# Reading a minibinder interface on a bacterial nucleotidyl transferase domain

The surface this binder covers combines an exposed hydrophobic patch at the start of a helix, a neighbouring strand bearing both charges, and an acidic turn just beyond. It belongs to a bacterial polymerase nucleotidyl transferase domain-containing protein.

Target sequence: MIVKLNIDKNKLDKFCKENNIKKLSFFGSILTDKFTDASDIDILVEFKKDHKPGFLGMAKMERELSEFLNIKIDLKTIEELSQHIRESIVQEAEVKYG

The starting 93-residue minibinder: QDYGRAFEKTDLDDVFFPVEDGEAYFRDRNGNIVFRLEELKERKGDRAFYKLPEDDFDLFKDRLRRRVREHEPELLDEVDRVDRRYRRRARRQ

Folding the sequences together gives this model.
Amino acid sequence: MIVKLNIDKNKLDKFCKENNIKKLSFFGSILTDKFTDASDIDILVEFKKDHKPGFLGMAKMERELSEFLNIKIDLKTIEELSQHIRESIVQEAEVKYG
Amino acid sequence: QDYGRAFEKTDLDDVFFPVEDGEAYFRDRNGNIVFRLEELKERKGDRAFYKLPEDDFDLFKDRLRRRVREHEPELLDEVDRVDRRYRRRARRQ
């Protein structure tokens, strides 16, 4: 059974604005029959120009988002995706902000 | 607590954290940037020391392992070696 996320749109919008996020999308197993309660949720983000955080900043943001959504999150930028799957992930991702 | 006891230069000697504008980088054996470390670090001689709270180190480590596993899985042993060295030093304080 696929876990259905109850996302507070106002809180998500506030989070994205506060973190200089241009676009936020879900991708990976949450969009498929393979998603389980043990799975991380893969989230793809784009930041406003020149506002990309560093590695620890990404990790802290990931933690905050995980607490907000009450699920384990794997937060990635396009550059962090494997080149083999990058184009298909971007095409299939489900946009949640932006 | 002094979480700023940084990694010693490890078997990843090609991986170095220069400090530029308050940022530090973890580099692989070929000099490619694997990650950037945002925390201030303390320099002592030719070594860079990283000042991370324990919670921040846990976040950093978990994310680093996931990225390394995905892109450079052959480096996982080296990441674990660095992690073990950091943990031993934290306990000896």

All structures and binding effects here are computed, not measured. Each mutant is built on, and compared with, the best design so far, called the parent. Replacements are always in the binder.

## Mutant 1

The replacements are p.Glu38Ile, p.Arg67Glu and p.Glu70Asp. Glu38 has no steady contact. On the binder's fourth helix, Arg67 lies against target Phe55, Lys76 and Glu80 and salt-bridges Asp74, while Glu70 pairs with target Lys76.

Relative to the parent, this is predicted to be a poorer binder. No reliable pose emerges. Reversing the charge facing target Asp74 is a plausible cause, and the parent stays.

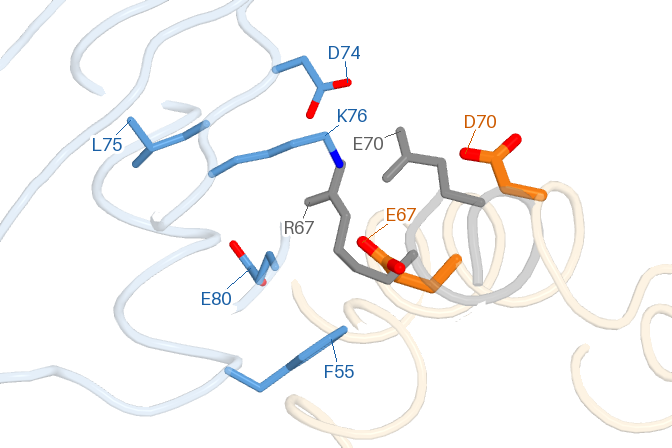
p.Arg67Glu and p.Glu70Asp near target Phe55, Asp74 and Lys76, with old side chains gray, new ones orange and target residues blue. Here and below, any dashes link polar atoms that lie close in one sampled model; the text counts only contacts that most of the models share.

## Mutant 2

Here p.Asp56Trp, p.Leu64Tyr and p.Arg67Tyr add aromatics. Asp56 touches target Leu56 and pairs with Lys60; Leu64, like Arg67, rests on target Phe55.

Binding is likely much looser than the parent's. The placement becomes uncertain, perhaps because the rings add bulk while removing two salt bridges.

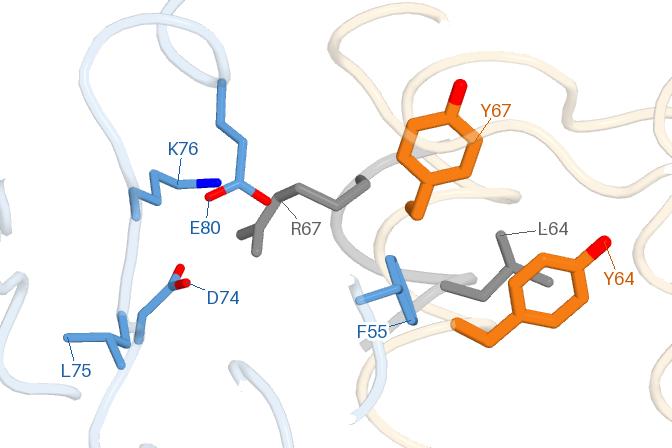
p.Arg67Tyr and p.Leu64Tyr near target Phe55, Asp74 and Lys76.

## Mutant 3

This one combines p.Glu38Arg, p.Phe60Tyr and p.Arg67His. Phe60 sits against target Phe55, Arg67 reaches both that ring and Asp74, and Glu38 is unengaged.

The predicted grip loosens sharply, with no trustworthy pose. Histidine is shorter than arginine and mostly neutral, so it probably cannot keep the Asp74 bridge.

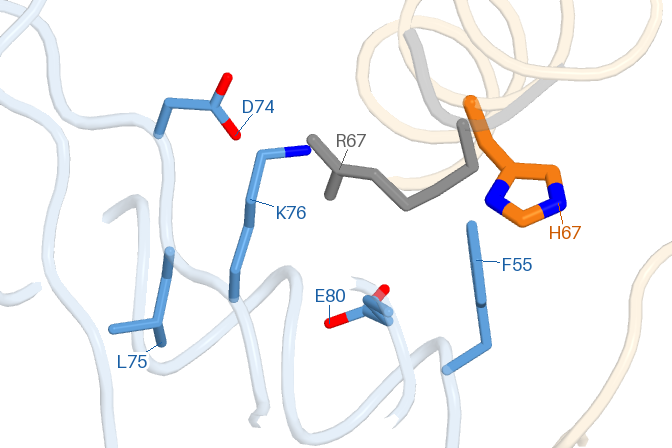
p.Arg67His near target Phe55, Asp74 and Glu80.

## Mutant 4

Next come p.Phe35Leu, p.Phe60Lys and p.Glu70Ile. Phe35, on the binder's third strand, joins Phe60 against target Phe55, and Glu70 pairs with target Lys76.

When these enter the parent, modelled binding declines steeply. No dependable arrangement remains. Putting a charge in the greasy pocket around Phe55 may be costly, as may losing the Lys76 pairing.

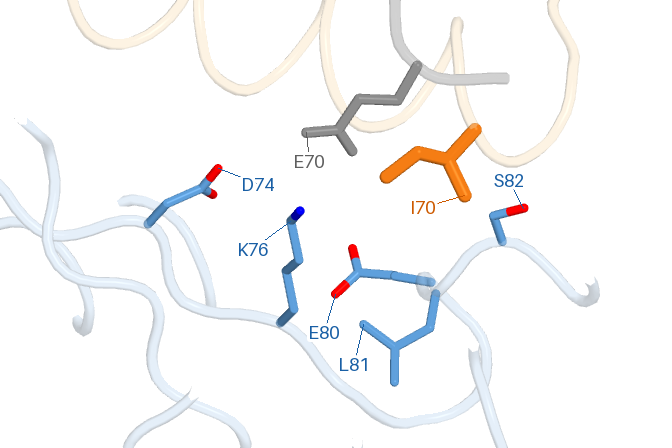
p.Glu70Ile near target Asp74 and Lys76, with the mutant overlaid on the parent's pose.

## Mutant 5

The replacements are p.Glu39Ser, p.Arg63His and p.Arg66Glu. Glu39 touches target Leu56. Binder Arg63 lies across target Phe55, Met58 and Ala59, salt-bridges Glu62 and Glu80, and hydrogen-bonds to the Leu75 backbone. Arg66 pairs with target Glu62 and Asp74.

This set seems to hurt predicted binding. The docking is unresolved, plausibly because the target's acids lose two positive partners and gain a negative neighbour.

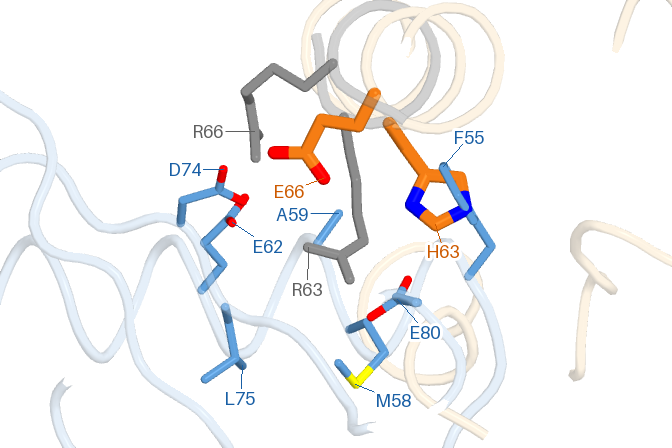
p.Arg63His and p.Arg66Glu near target Glu62, Asp74 and Glu80, overlaid on the parent's pose.

## Mutant 6

With p.Asp56Ser, p.Leu59Phe and p.Arg67Phe, the residues exchanged are the salt-bridge partners of target Lys60 and Asp74, plus Leu59, which leans on target Lys60 and Arg63.

Compared with the parent, the computed result is a far poorer binder, without a credible pose. Phenylalanine at 67 could offer a nonpolar surface, but presumably that cannot repay the missing charges.

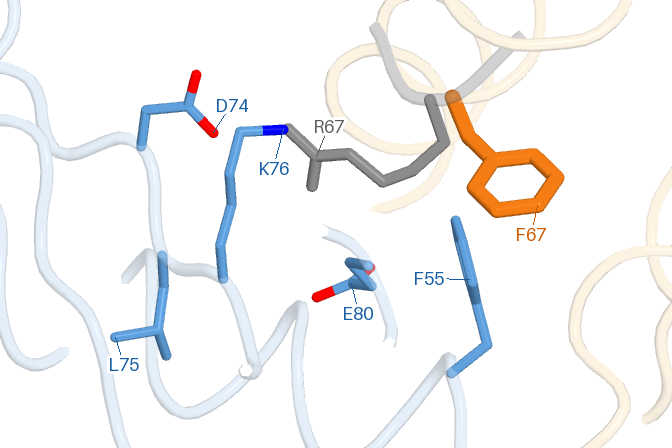
p.Arg67Phe near target Phe55, Asp74 and Lys76.

## Mutant 7

Here we have p.Glu38Arg, p.Leu59Met and p.Arg63Gln. Glu38 has no regular partner, Leu59 meets target Lys60 and Arg63, and binder Arg63 spans the hydrophobic patch and nearby acids.

Expect much looser binding, with no convincing placement. Glutamine can hydrogen-bond, but likely lacks the reach and charge to engage target Glu62 and Glu80.

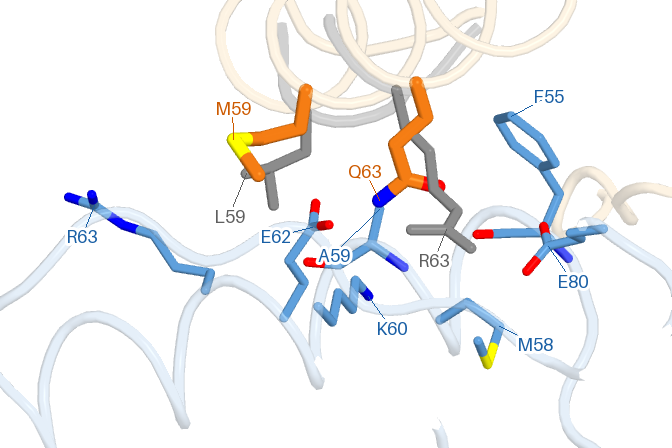
p.Arg63Gln and p.Leu59Met near target Phe55, Lys60, Glu62 and Glu80, overlaid on the parent's pose.

## Mutant 8

Both p.Thr10Ser and p.Glu72Lys fall in binder loops, at positions without steady target contact.

The modelled grip tightens. Neither new residue engages the target, although binder Leu37 now meets target Phe55. The contacts do not really explain the gain. This becomes the parent.

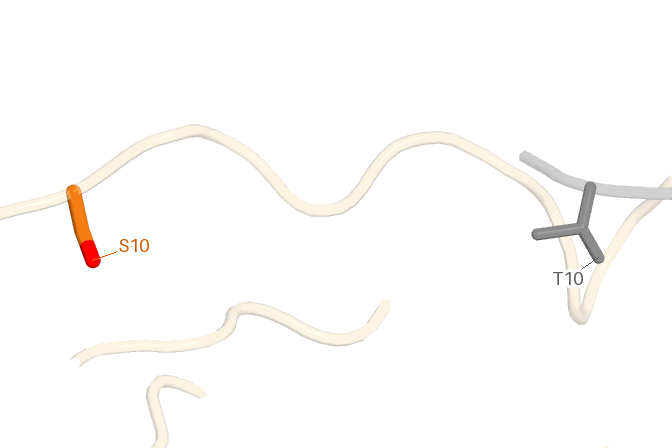
p.Thr10Ser, with the old binder overlaid on the new pose and no target residue close enough to draw.

## Mutant 9

The replacements p.Arg63Glu, p.Arg66Lys and p.Arg67Lys alter the arginines facing target Glu62, Asp74 and Glu80.

Once they are introduced, predicted binding drops heavily and the pose becomes unreliable. Glutamate at 63 probably repels the target's acids, so this says little about the lysines themselves.

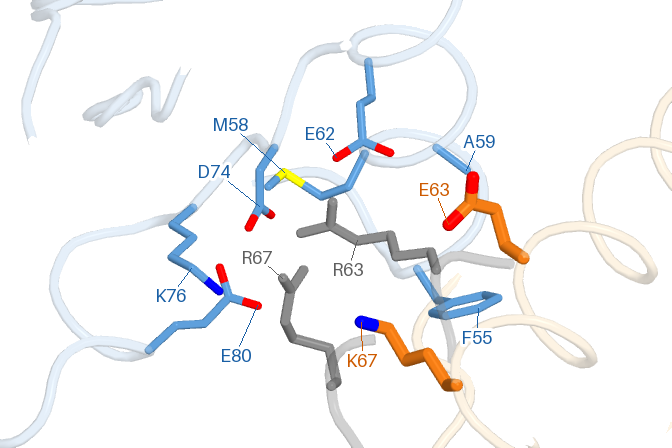
p.Arg63Glu and p.Arg67Lys near target Phe55, Glu62, Asp74 and Glu80.

## Mutant 10

This mutant carries p.Asp56Glu, p.Phe60Trp and p.His71Tyr. Asp56 contacts target Leu56 and Lys60, Phe60 contacts Phe55, and His71 hydrogen-bonds to the target's Glu80 backbone.

The combination appears to help computed binding greatly. Glu56 keeps the salt bridge and now also lies along target Lys60, Trp60 covers Phe55 and Leu56, and Tyr71 retains the hydrogen bond.

The binder also shifts. Its Leu37 leaves target Phe55, while Asp13 meets target Leu56, Val15 forms a backbone hydrogen bond with Phe55, and Phe16 reaches Lys52. This broader footprint may explain the gain. All three replacements carry forward.

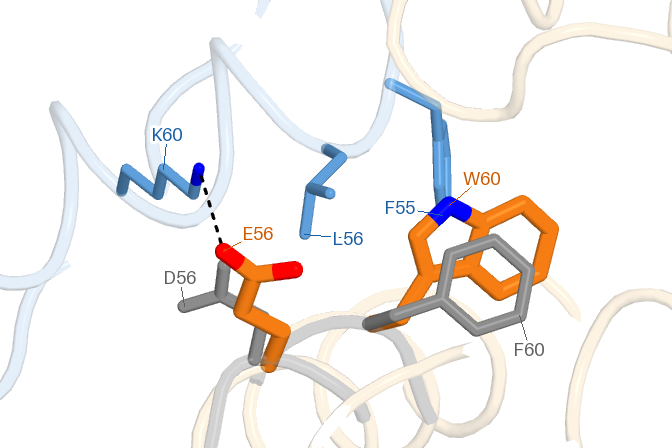
p.Asp56Glu and p.Phe60Trp near target Phe55, Leu56 and Lys60.

## Mutant 11

Now take p.Phe16His, p.Phe17Tyr and p.Arg63Phe. On the binder's first strand, Phe16 covers target Lys52, Pro53 and Gly54, and Phe17 touches Phe55. Binder Arg63 still bridges target Glu62 and Glu80.

Against the parent, this is predicted to be a much weaker binder. His16 and Tyr17 have no steady contacts. Phe63 keeps the nonpolar packing but loses the salt bridges and Leu75 hydrogen bond. The pose moves, and binder Arg67 picks up target Leu75 and Glu80, while binder Pro18 and Val19 release Glu79. Detachment of the strand likely contributes.

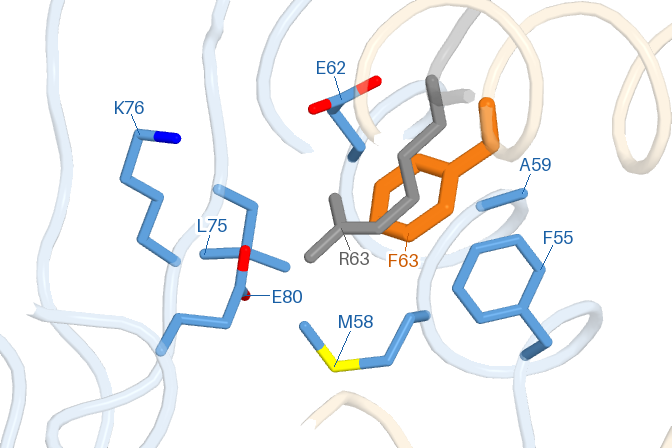
p.Arg63Phe near target Phe55, Met58, Glu62 and Glu80.

## Mutant 12

The replacements are p.Ala24Pro, p.Glu56Ser and p.Arg67Lys. Ala24, in the second strand, makes no steady contact. Glu56 holds target Leu56 and Lys60, and Arg67 touches target Phe55, Lys76 and Asp74.

The prediction is far looser binding. Pro24 and Ser56 stay clear of the target. Lys67 pairs with target Asp74 and Glu80 but leaves Phe55, as do binder Val15 and Phe17 in the shifted pose. Charge alone may not suffice at 67, though proline could also distort the strand.

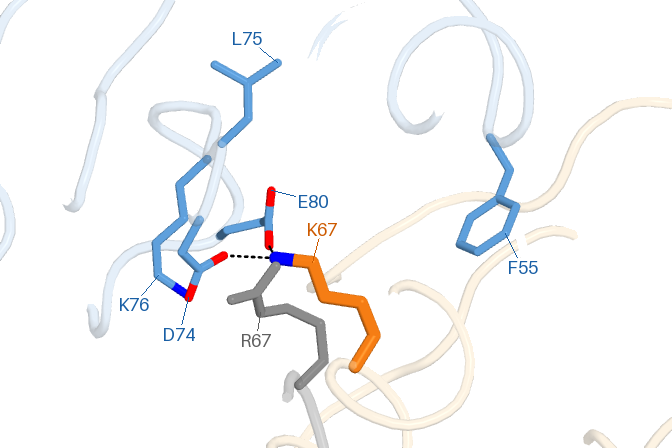
p.Arg67Lys near target Phe55, Asp74 and Glu80.

## Mutant 13

This set is p.Leu12Arg, p.Glu70Arg and p.Tyr71Asp. Leu12 grazes target Phe55 and Leu56, Glu70 pairs with Lys76 despite sitting near Asp74, and Tyr71 bonds to the Glu80 backbone.

The expected grip weakens greatly, and no pose is dependable. Arg70 may repel target Lys76, while Asp71 would bring negative charge toward target Glu80.

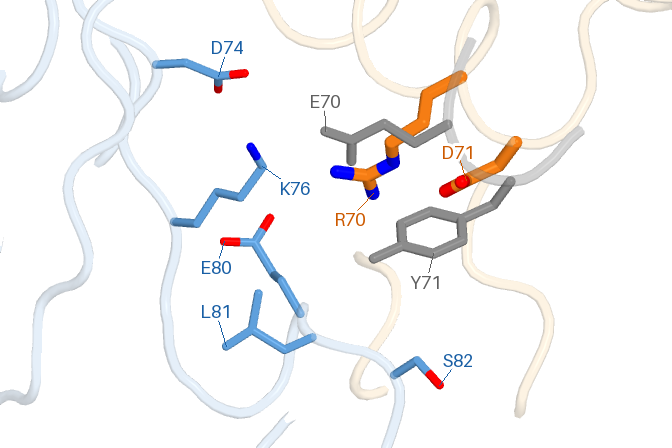
p.Glu70Arg and p.Tyr71Asp near target Asp74, Lys76 and Glu80.

## Mutant 14

Here p.Pro18Val accompanies two reversions, p.Trp60Phe and p.Tyr71His. Pro18 touches target Glu79, Trp60 covers Phe55 and Leu56, and Tyr71 bonds to the Glu80 backbone.

With these in the parent, predicted binding improves. All those contacts survive, and His71 adds packing against target Leu81 and Ser82. Binder Leu12 gains a backbone hydrogen bond with target Leu56, and Phe17 reaches Glu80. Binder Val19 loses its Glu80 contact, and Arg27 approaches the like-charged target Lys52.

Valine suits strands better than proline, which may help. Evidently Trp60 and Tyr71 are not required in this background. This is the new parent.

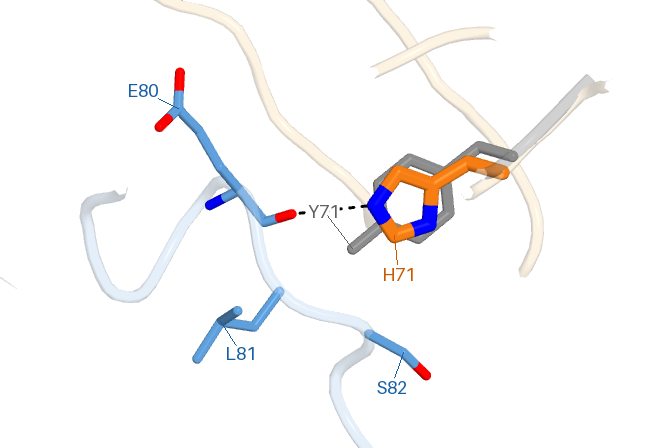
p.Tyr71His near target Glu80, Leu81 and Ser82.

## Mutant 15

The pair is p.Val19Leu and p.Leu64Phe. Val19 hydrogen-bonds through its backbone to target Glu79 and Arg86, and Leu64 rests on Phe55.

The change seems not to matter for predicted binding. Leu19 keeps its bonds and adds target Leu81, while Phe64 stays on Phe55. Both positions appear to tolerate these larger hydrophobes. The parent is retained.

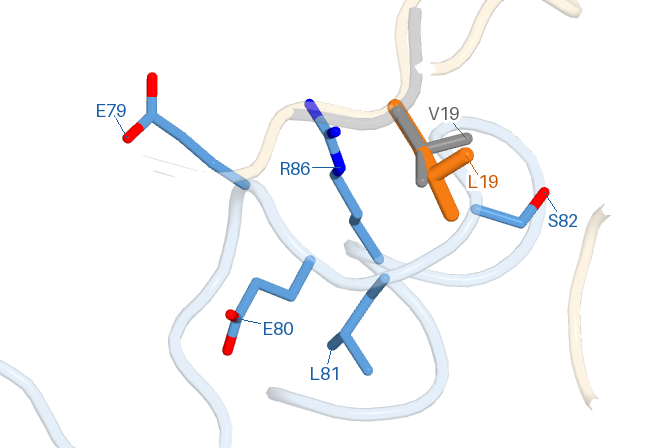
p.Val19Leu near target Glu79, Leu81 and Arg86.

## Mutant 16

The replacements are p.Phe26Trp, p.Glu56Gln and p.Leu59Gln. Phe26 touches target Phe55, Glu56 contacts Leu56 and pairs with Lys60, and Leu59 leans on target Lys60 and Arg63.

Relative to the parent, the mutant is modelled as a poorer binder. Trp26 keeps Phe55, and binder Val19 regains target Glu80. However, Gln56 retains only Leu56, and Gln59 merely brushes the target helix. Losing both holds on target Lys60 is the likely cost.

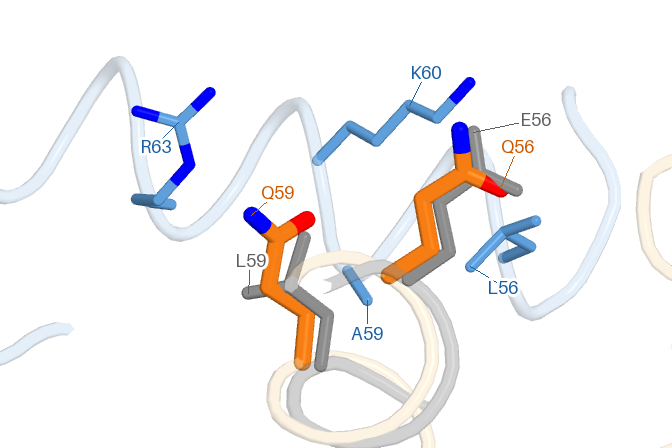
p.Leu59Gln and p.Glu56Gln near target Leu56, Lys60 and Arg63.

## What this target wants

Mutant 14 is the best design, predicted to bind far better than the start and with a confident interface. It differs by p.Thr10Ser, p.Pro18Val, p.Asp56Glu and p.Glu72Lys.

Final sequence: QDYGRAFEKSDLDDVFFVVEDGEAYFRDRNGNIVFRLEELKERKGDRAFYKLPEDEFDLFKDRLRRRVREHKPELLDEVDRVDRRYRRRARRQ

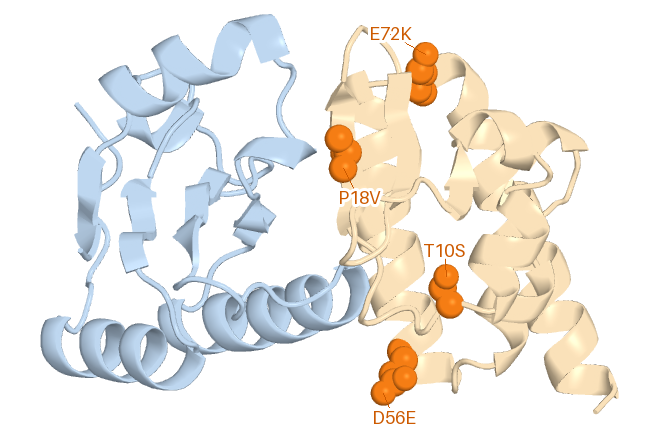
The final complex, with target pale blue, binder pale orange and side chains differing from the start as orange spheres.

Every mutant changes several residues, so individual preferences are inferences. The predictions favor a hydrophobic pocket around target Phe55, supplied by binder Phe17, Phe26, Phe60 and Leu64, with Phe16 covering the preceding loop. They favor arginine at binder positions 63, 66 and 67, facing target Glu62, Asp74 and Glu80; at 63 and 67 it also packs against Phe55.

Target Lys60 and Lys76 appear to want acids at binder 56 and 70, with leucine at 59 alongside Lys60. Histidine at 71 fits the target's Glu80 to Ser82 stretch, and backbone hydrogen bonds from binder 12, 13, 15 and 19 secure the edge.

The predictions argue against reversing or neutralizing these charges, trading the arginines for aromatics or lysine, and making the pocket around target Phe55 more polar.